The target is a DUF3876 domain-containing protein from Bacteroidales: MGNERMILSPDSLAGGWESLDGSPDFYIFRDSSGDYRLLAYSLDAEYGRGSFSLYRIDGDGEGCHIRIGTKECRFMSEGCPHTLHVMGWGRYMRN

The starting binder is a nanobody (VHH): EVQLVESGGGVVQPGGSLRLSCAASGFTISTNTMYWYRQAAGIERELIASINSNGNIYYVDSVKGRFTISRDNSENTMYLQMNSLRAEDTGLYYCASRPSLFGFLGNREKYWGQGTLVTVSS

Co-folded model of the target and the binder:
Amino acid sequence: MGNERMILSPDSLAGGWESLDGSPDFYIFRDSSGDYRLLAYSLDAEYGRGSFSLYRIDGDGEGCHIRIGTKECRFMSEGCPHTLHVMGWGRYMRN
Amino acid sequence: EVQLVESGGGVVQPGGSLRLSCAASGFTISTNTMYWYRQAAGIERELIASINSNGNIYYVDSVKGRFTISRDNSENTMYLQMNSLRAEDTGLYYCASRPSLFGFLGNREKYWGQGTLVTVSS
């Protein structure tokens, strides 16, 4: 009964997202060429300084994802408009 | 110095209500994401509700419709209204805080209170 998948478009994901599970916070935006990017912030505990990583958001018939090395991290709806699940990174709340 | 002080815990019968408070000092709650966690005996601490600087709210499914998180920025205090309490809501309730996304270049670890005990028993 509740097996319907919601296919998330990158437009619906734009904006800032705060991790609920200790993963990097991130911001999703559309660049000047029309590609969607995810800008993630990571704190380096050794130096106490943050760094940014930039990922392209790719789509297919199943939704959208980012690729980190060999791993695909899919974006999945949590059923609430202000929450998001990112495979491998956990739960997020829209900022 | 950052401090979070919870209050409002107590003993209540099933179906009853309690309101928890989390008074913050050393920072302004309106610029931070605020959290309520609970910990029952023998169980890891569980996130149950949060509210961020933009007012977006998260609840875990087990408390949706029964608990309401809110804040009063003028009093620098967050609240958790707990209604329709059940025995399984018994535990130590903690508030926590971290800077919102605009403050993410600062300290990203959560600040924690010491907890307030809620006991739901007949």
């Amino acid at each position: 009964m509740g097996n319907e998948r919601m296919i998330l478009s990158p437009d619906s994901l734009a904006g800032g997202w705060e991790s609920l599970d200790g993963s990097p916070d991130f911001y999703i935006f559309r660049d000047s060429s029309g590609d969607y990017r995810l800008l993630a912030y990571s704190l380096d505990a050794e130096y106490g300084r943050g760094s940014f990583s930039l990922y392209r958001i790719d789509g297919d018939g199943e939704g959208c994802h980012i690729r980190i090395g060999t791993k695909e991290c899919r974006f999945m709806s949590e059923g609430c408009p202000h929450t998001l699940h990112v495979m491998g990174w956990g739960r997020y709340m829209r900022n | 110095e950052v401090q979070l002080v919870e209050s409002g815990g107590g003993v209540v019968q099933p179906g009853g209500s309690l309101r928890l408070s989390c008074a913050a000092s050393g920072f302004t709650i309106s610029t931070n994401t605020m959290y309520w966690y609970r910990q029952a005996a023998g169980i890891e601490r569980e996130l149950i509700a949060s509210i961020n600087s933009n007012g977006n709210i998260y609840y875990v499914d087990s408390v949706k419709g029964r608990f309401t998180i809110s804040r009063d920025n003028s009093e620098n205090t967050m609240y958790l209204q707990m209604n329709s309490l059940r025995a399984e809501d018994t535990g130590l309730y903690y508030c926590a805080s971290r800077p919102s996304l605009f403050g993410f270049l600062g300290n990203r670890e959560k600040y924690w209170g010491q907890g307030t005990l809620v006991t739901v028993s007949s």

The site is formed by target strands and adjoining loops. With each chain numbered sequentially, the binder's CDR2 residues Asn52, Asn54, Asn56 and Tyr58 meet target Leu20, His82 and the C-terminal stretch from Arg91 to Asn95. In CDR1, Thr33 hydrogen-bonds to target Glu18, while CDR3 reaches target Asp25 and the aromatic pair Tyr41 and Phe52. All structures and binding outcomes here come from computation, not experiment. Each trial modifies the best design so far, called the template.

Trial 1 makes the substitution F104W, and predicted binding is unchanged. In CDR3, Phe104 lies against target Tyr41 and Phe52, and its backbone hydrogen-bonds to Tyr41. Trp104 only grazes Tyr41, which suggests that those contacts are dispensable. The starting design remains the template.

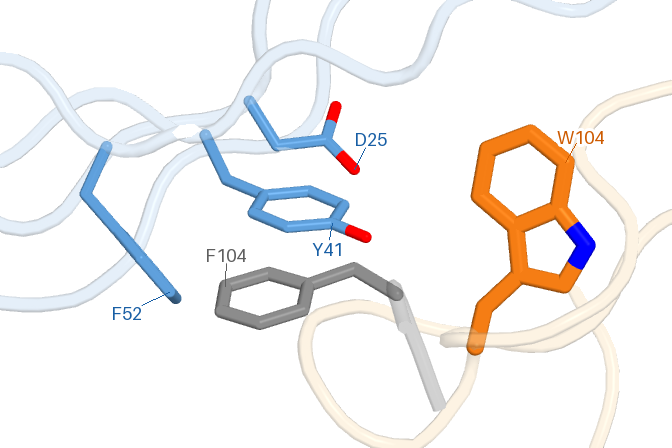
F104W near target Asp25, Tyr41 and Phe52, with the old side chain gray, the new one orange and target residues blue. Each close-up shows one of several predicted models, with close polar atoms joined by dashes; the text follows the consensus of the predictions, so the two can differ.

In trial 2, S50R gives a far poorer predicted binder. Ser50 of CDR2 sits at the edge of contact with target Leu20 and Met93, and the arginine variant cannot be placed reliably. A long, charged side chain probably fits badly beside these nonpolar residues.

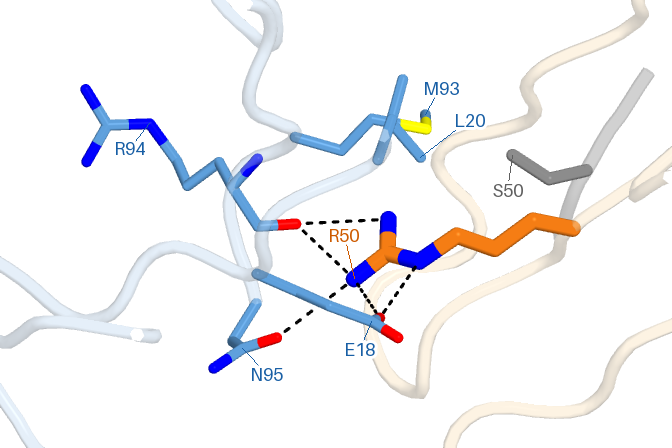
S50R with target Glu18, Leu20 and Met93 to Asn95.

Trial 3, I57T/L101I, is predicted to be tolerated, without gain, and is not carried forward. In CDR2, Ile57 skims target Met93, whereas Thr57 makes a backbone hydrogen bond to target His82. In CDR3, Leu101 rests on target Gly16, Asp25 and Asn95, but Ile101 holds no stable contact. The gain and loss may offset each other.

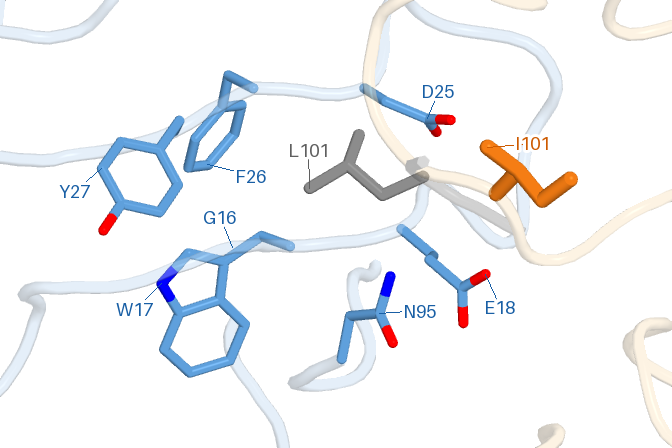
L101I among target Gly16 to Glu18, Asp25 to Tyr27, and Asn95.

With N56L/R108K in trial 4, predicted binding is reduced. Binder Asn56 contacts target His82 and Met93 and hydrogen-bonds to the Arg94 backbone, while Arg108 of CDR3 bonds to the backbone of target Ser23 and touches Leu43. The variant has no dependable pose. Leucine lacks the amide and lysine the guanidinium group, so either could be responsible.

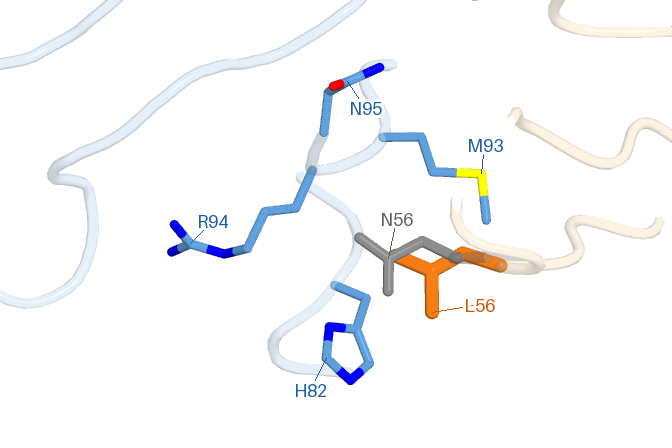
N56L beside target His82 and Met93 to Asn95.

Trial 5 introduces S50F/I57V, which is predicted to be severely damaging. Both original residues lightly touch target Met93, and the variant's placement is uncertain. Together with S50R, this suggests little room at binder position 50, although the valine may contribute.

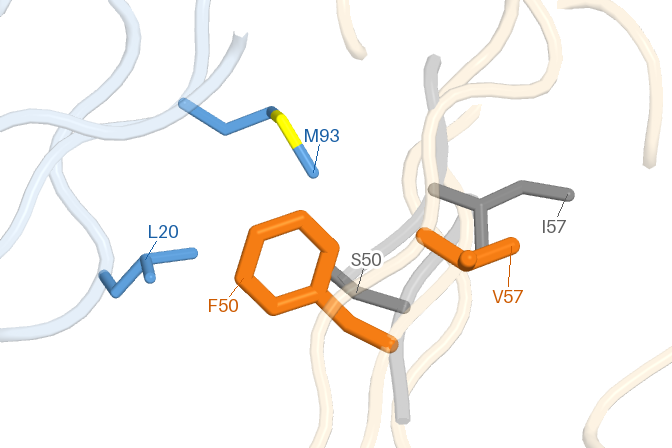
S50F/I57V with target Leu20 and Met93.

In trial 6, I29V/F104D improves predicted binding and becomes the template. Position 29 in CDR1 makes no lasting target contact before or after, and Asp104 gives up those of phenylalanine. Elsewhere, binder Leu101 gains packing with target Glu18, Leu105 a backbone hydrogen bond to target Tyr41, and Arg108 a salt bridge to target Asp25. CDR3 may settle more favorably, but neither substitution can be credited alone.

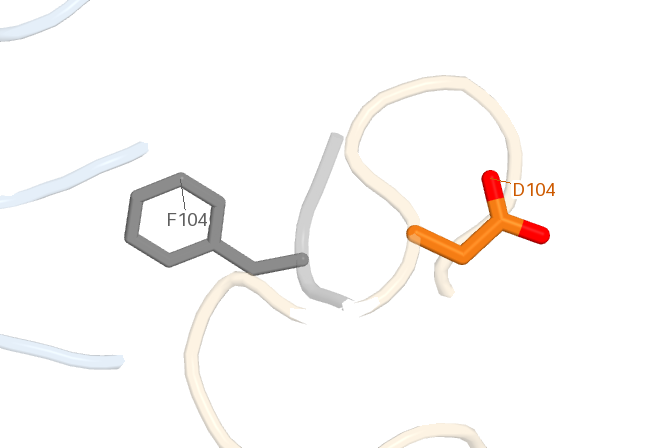
F104D, with the old binder laid onto the new pose.

Trial 7 combines R98H/L105Q, and predicted binding is sharply reduced. In the template's CDR3, Arg98 forms a salt bridge with target Asp25, and Leu105 lies on target Tyr41 and Phe52. No reliable complex emerges for the variant. Histidine is shorter and mostly neutral, and glutamine is polar, so both interactions plausibly suffer.

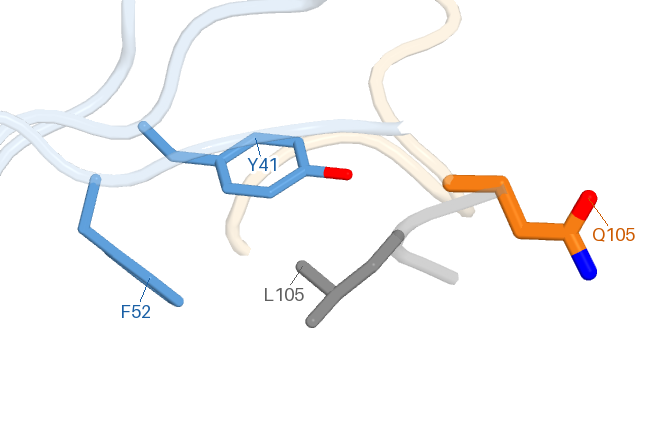
L105Q beside target Tyr41 and Phe52.

The I51M/N56Y variant of trial 8 is a much poorer predicted binder. Met51 loses isoleucine's marginal contact with target Met93. Tyr56 spreads over target His82 and Met93 to Asn95 but lacks asparagine's hydrogen bond to the Arg94 backbone. Added packing may not compensate for that bond, though the two substitutions are not separated.

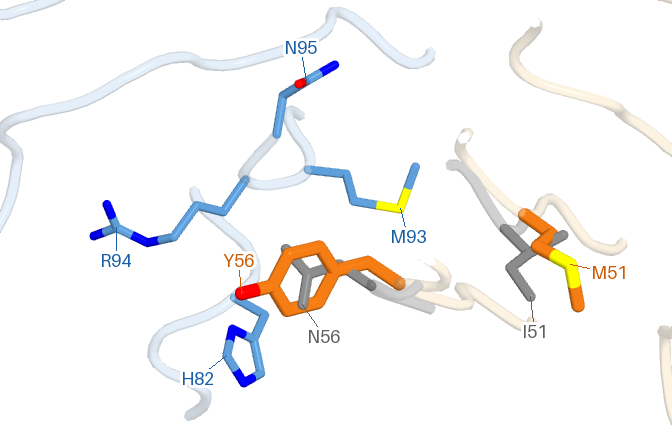
I51M/N56Y with target His82 and Met93 to Asn95.

In trial 9, L101I/L105F is predicted to be damaging. Binder Leu101 contacts target Gly16, Glu18, Asp25 and Asn95, of which Ile101 keeps only Asp25. Phe105 retains packing with target Tyr41 but trades Phe52 for Tyr27 and loses the backbone hydrogen bond. Binder Asn52 gains a bond to target Glu18, while Asn54 loses packing with target Asn95. Leucine's shape appears to fit better at one or both positions.

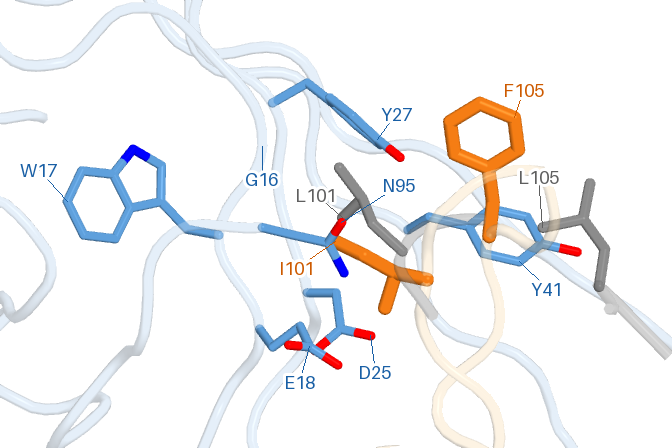
L101I/L105F with target Gly16 to Glu18, Asp25, Tyr27, Tyr41 and Asn95.

Trial 10, N56P, greatly reduces predicted binding. The variant cannot be positioned with confidence. Proline has no donor to replace the hydrogen bond from binder Asn56 to the backbone of target Arg94, and its ring may also distort CDR2.

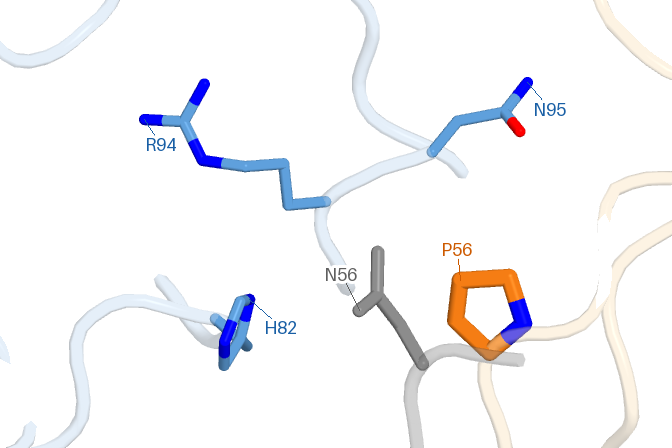
N56P near target His82, Arg94 and Asn95.

In trial 11, N56D yields a far poorer predicted binder, again without a trustworthy pose. Aspartate nearly matches asparagine in shape but is charged and lacks the amide NH2. The likely need is therefore a neutral donor facing the backbone of target Arg94, rather than size alone.

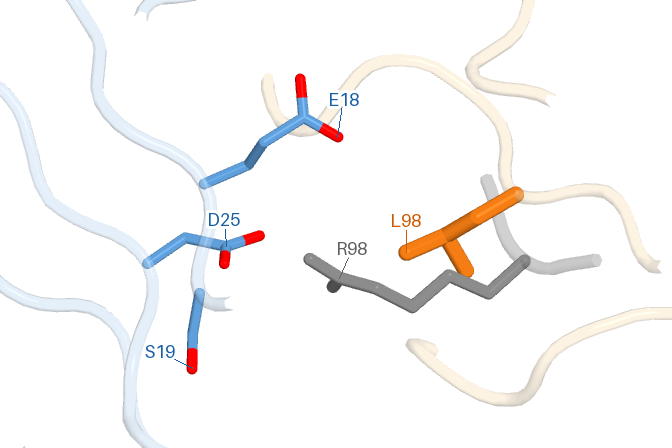
N56D with target His82 and Met93 to Asn95.

Trial 12 makes I51L/R98L, predicted to be highly damaging. Binder Ile51 only brushes target Met93, whereas Arg98 pairs with target Asp25. The new contacts are uncertain, but leucine cannot form a salt bridge. As in trial 7, loss of the charge is a plausible cause that is not isolated.

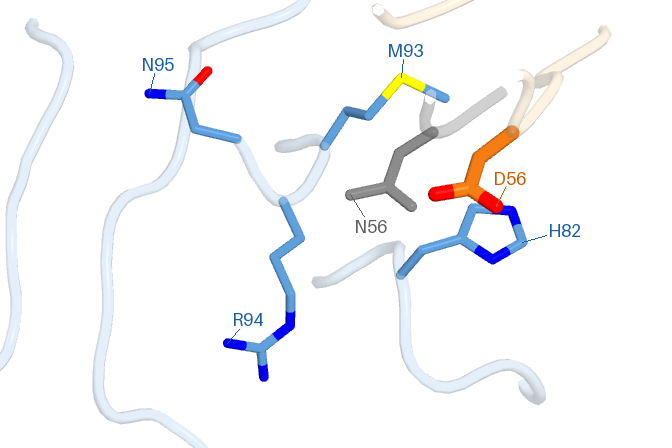
R98L near target Glu18, Ser19 and Asp25.

With Y58F/F102I in trial 13, predicted binding is reduced. Phe58 still lies against target Leu20 and Arg91 but, lacking the hydroxyl, loses the hydrogen bond to Arg91. In CDR3, Phe102 covers target Asp25, Phe26, Tyr27, Tyr41 and Phe52, whereas Ile102 merely skims Asn95. Binder Asn54 and Leu101 also lose packing. Either the hydroxyl or the broad aromatic contact could account for the result.

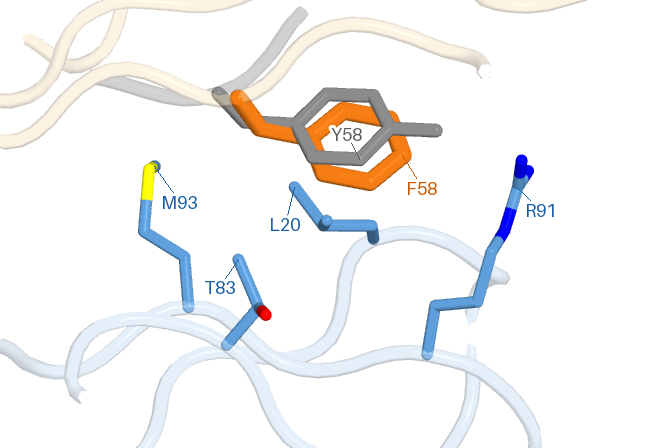
Y58F among target Leu20, Thr83, Arg91 and Met93.

Trial 14, N32Y/E109K, gives a better predicted binder and the next template. Position 32 in CDR1 has no persistent target contact in either form, and Lys109 in CDR3 loses glutamate's faint touch on target Ala45. Binder Asn56 gains a hydrogen bond to the backbone of target Asn95 and Phe102 reaches target Leu39, while Arg108 loses packing with target Leu43. The benefit seems indirect and cannot be assigned to either substitution.

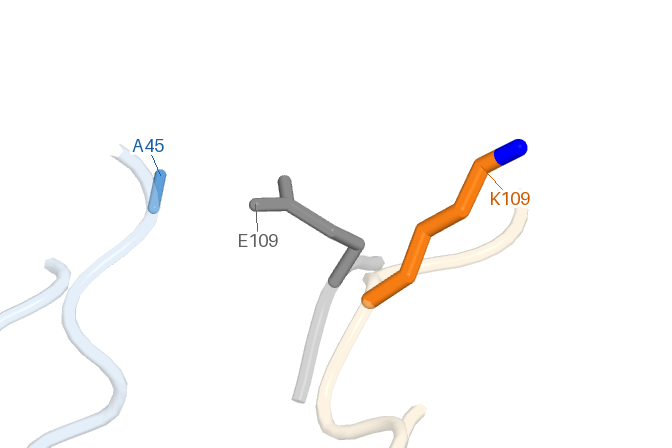
E109K near target Ala45.

In trial 15, Y35N is predicted to be advantageous and joins the template. Tyr35 of CDR1 grazes target Ser19 and Leu20, while Asn35 makes no stable contact. New packing appears between binder Asn56 and target Met93, Tyr58 and target Arg91, and Arg98 and target Glu18. Removing the bulky ring may let these residues seat more closely.

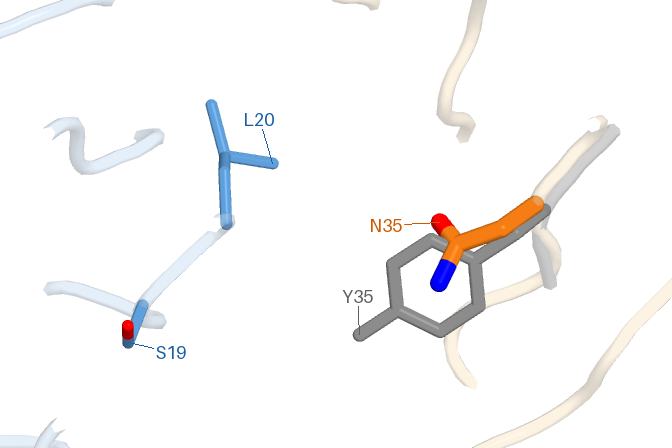
Y35N beside target Ser19 and Leu20.

Trial 16 applies I57T alone and leaves predicted binding essentially unchanged, so the template stands. Threonine, like isoleucine, scarcely reaches target Met93, consistent with a side chain that contributes little to the interface.

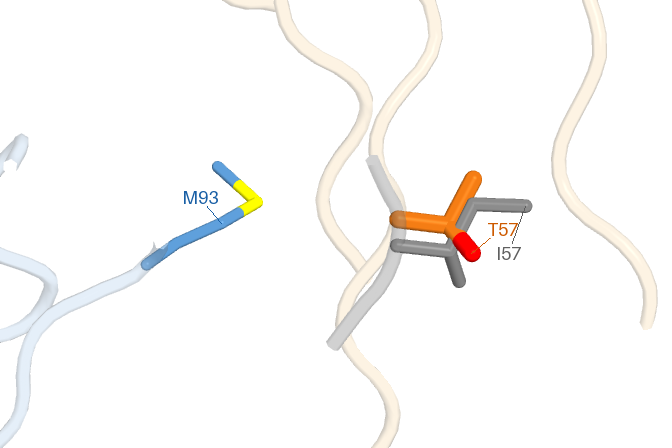
I57T near target Met93.

In trial 17, L105N makes a poorer predicted binder. Asn105 loses leucine's packing with target Tyr41 and Phe52 and its backbone bond to Tyr41. Binder Gly106 takes over that bond, and Asn54 gains one to the backbone of target Asn95, so the missing hydrophobic contact is the likelier cause.

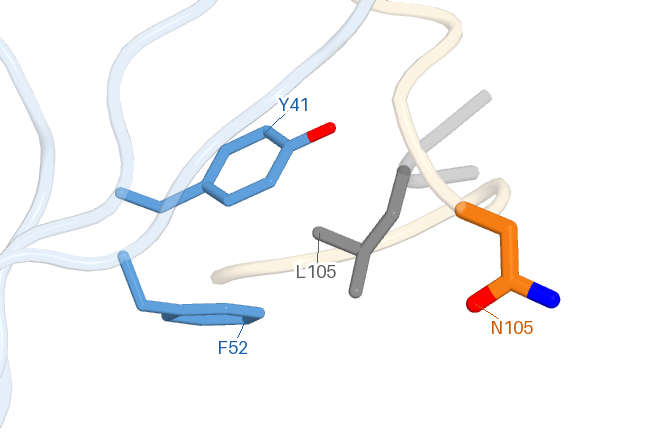
L105N with target Tyr41 and Phe52.

Trial 18 introduces Y58M/L101T, and predicted binding is strongly reduced. Met58 touches target Leu20 and Thr83 but no longer engages Arg91. Thr101 hydrogen-bonds to target Asp25 and contacts Tyr41, giving up Gly16, Glu18 and Asn95. Binder Arg98 and Phe102 also lose packing, although Asn54 gains a bond to the backbone of target Asn95. The cost may come from either loop or both.

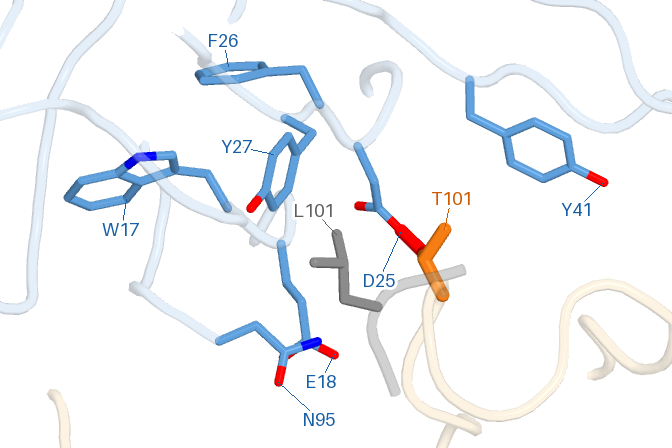
L101T among target Trp17, Glu18, Asp25 to Tyr27, Tyr41 and Asn95.

The best design is the template from trial 15, carrying I29V/N32Y/Y35N/F104D/E109K. It is a far better predicted binder than the start, with a confidently modelled interface, although none of the substituted residues holds a steady target contact.

Its sequence is: EVQLVESGGGVVQPGGSLRLSCAASGFTVSTYTMNWYRQAAGIERELIASINSNGNIYYVDSVKGRFTISRDNSENTMYLQMNSLRAEDTGLYYCASRPSLFGDLGNRKKYWGQGTLVTVSS

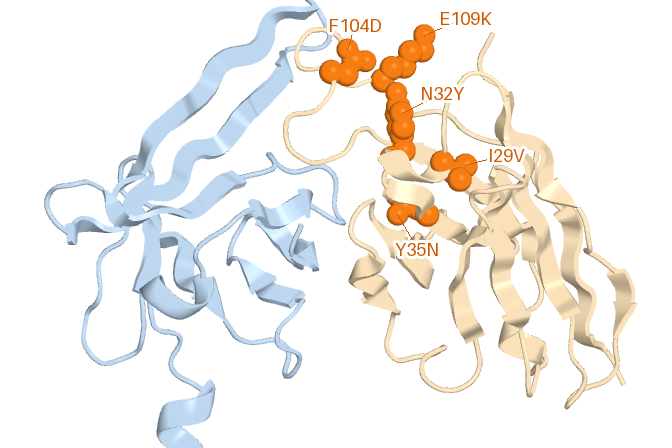
The final complex, with the target pale blue, the binder pale orange and side chains that differ from the start as orange spheres.

Against this target, the predictions favor a CDR2 that hydrogen-bonds to the C-terminal backbone. The clearest preference is for a neutral amide at binder Asn56, accompanied by Asn52 and Asn54. A small residue at position 50 appears to suit target Met93, and Tyr58 offers both a ring and a hydroxyl to target Arg91. In CDR3, they favor hydrophobic Leu105 on target Tyr41 and Phe52, aromatic Phe102 on the same patch, Leu101 beside target Gly16 and Glu18, and positively charged Arg98 and Arg108 at target Asp25. The preferences at binder positions 58, 98, 101, 102 and 108 rest on contacts and paired substitutions, so they are less certain.

The predictions disfavor bulk at position 50, replacement of Asn56, a polar side chain at 105 and, probably, loss of the charge at 98. Predicted gains come from preserving these contacts and changing the residues around them, as with the smaller Asn35.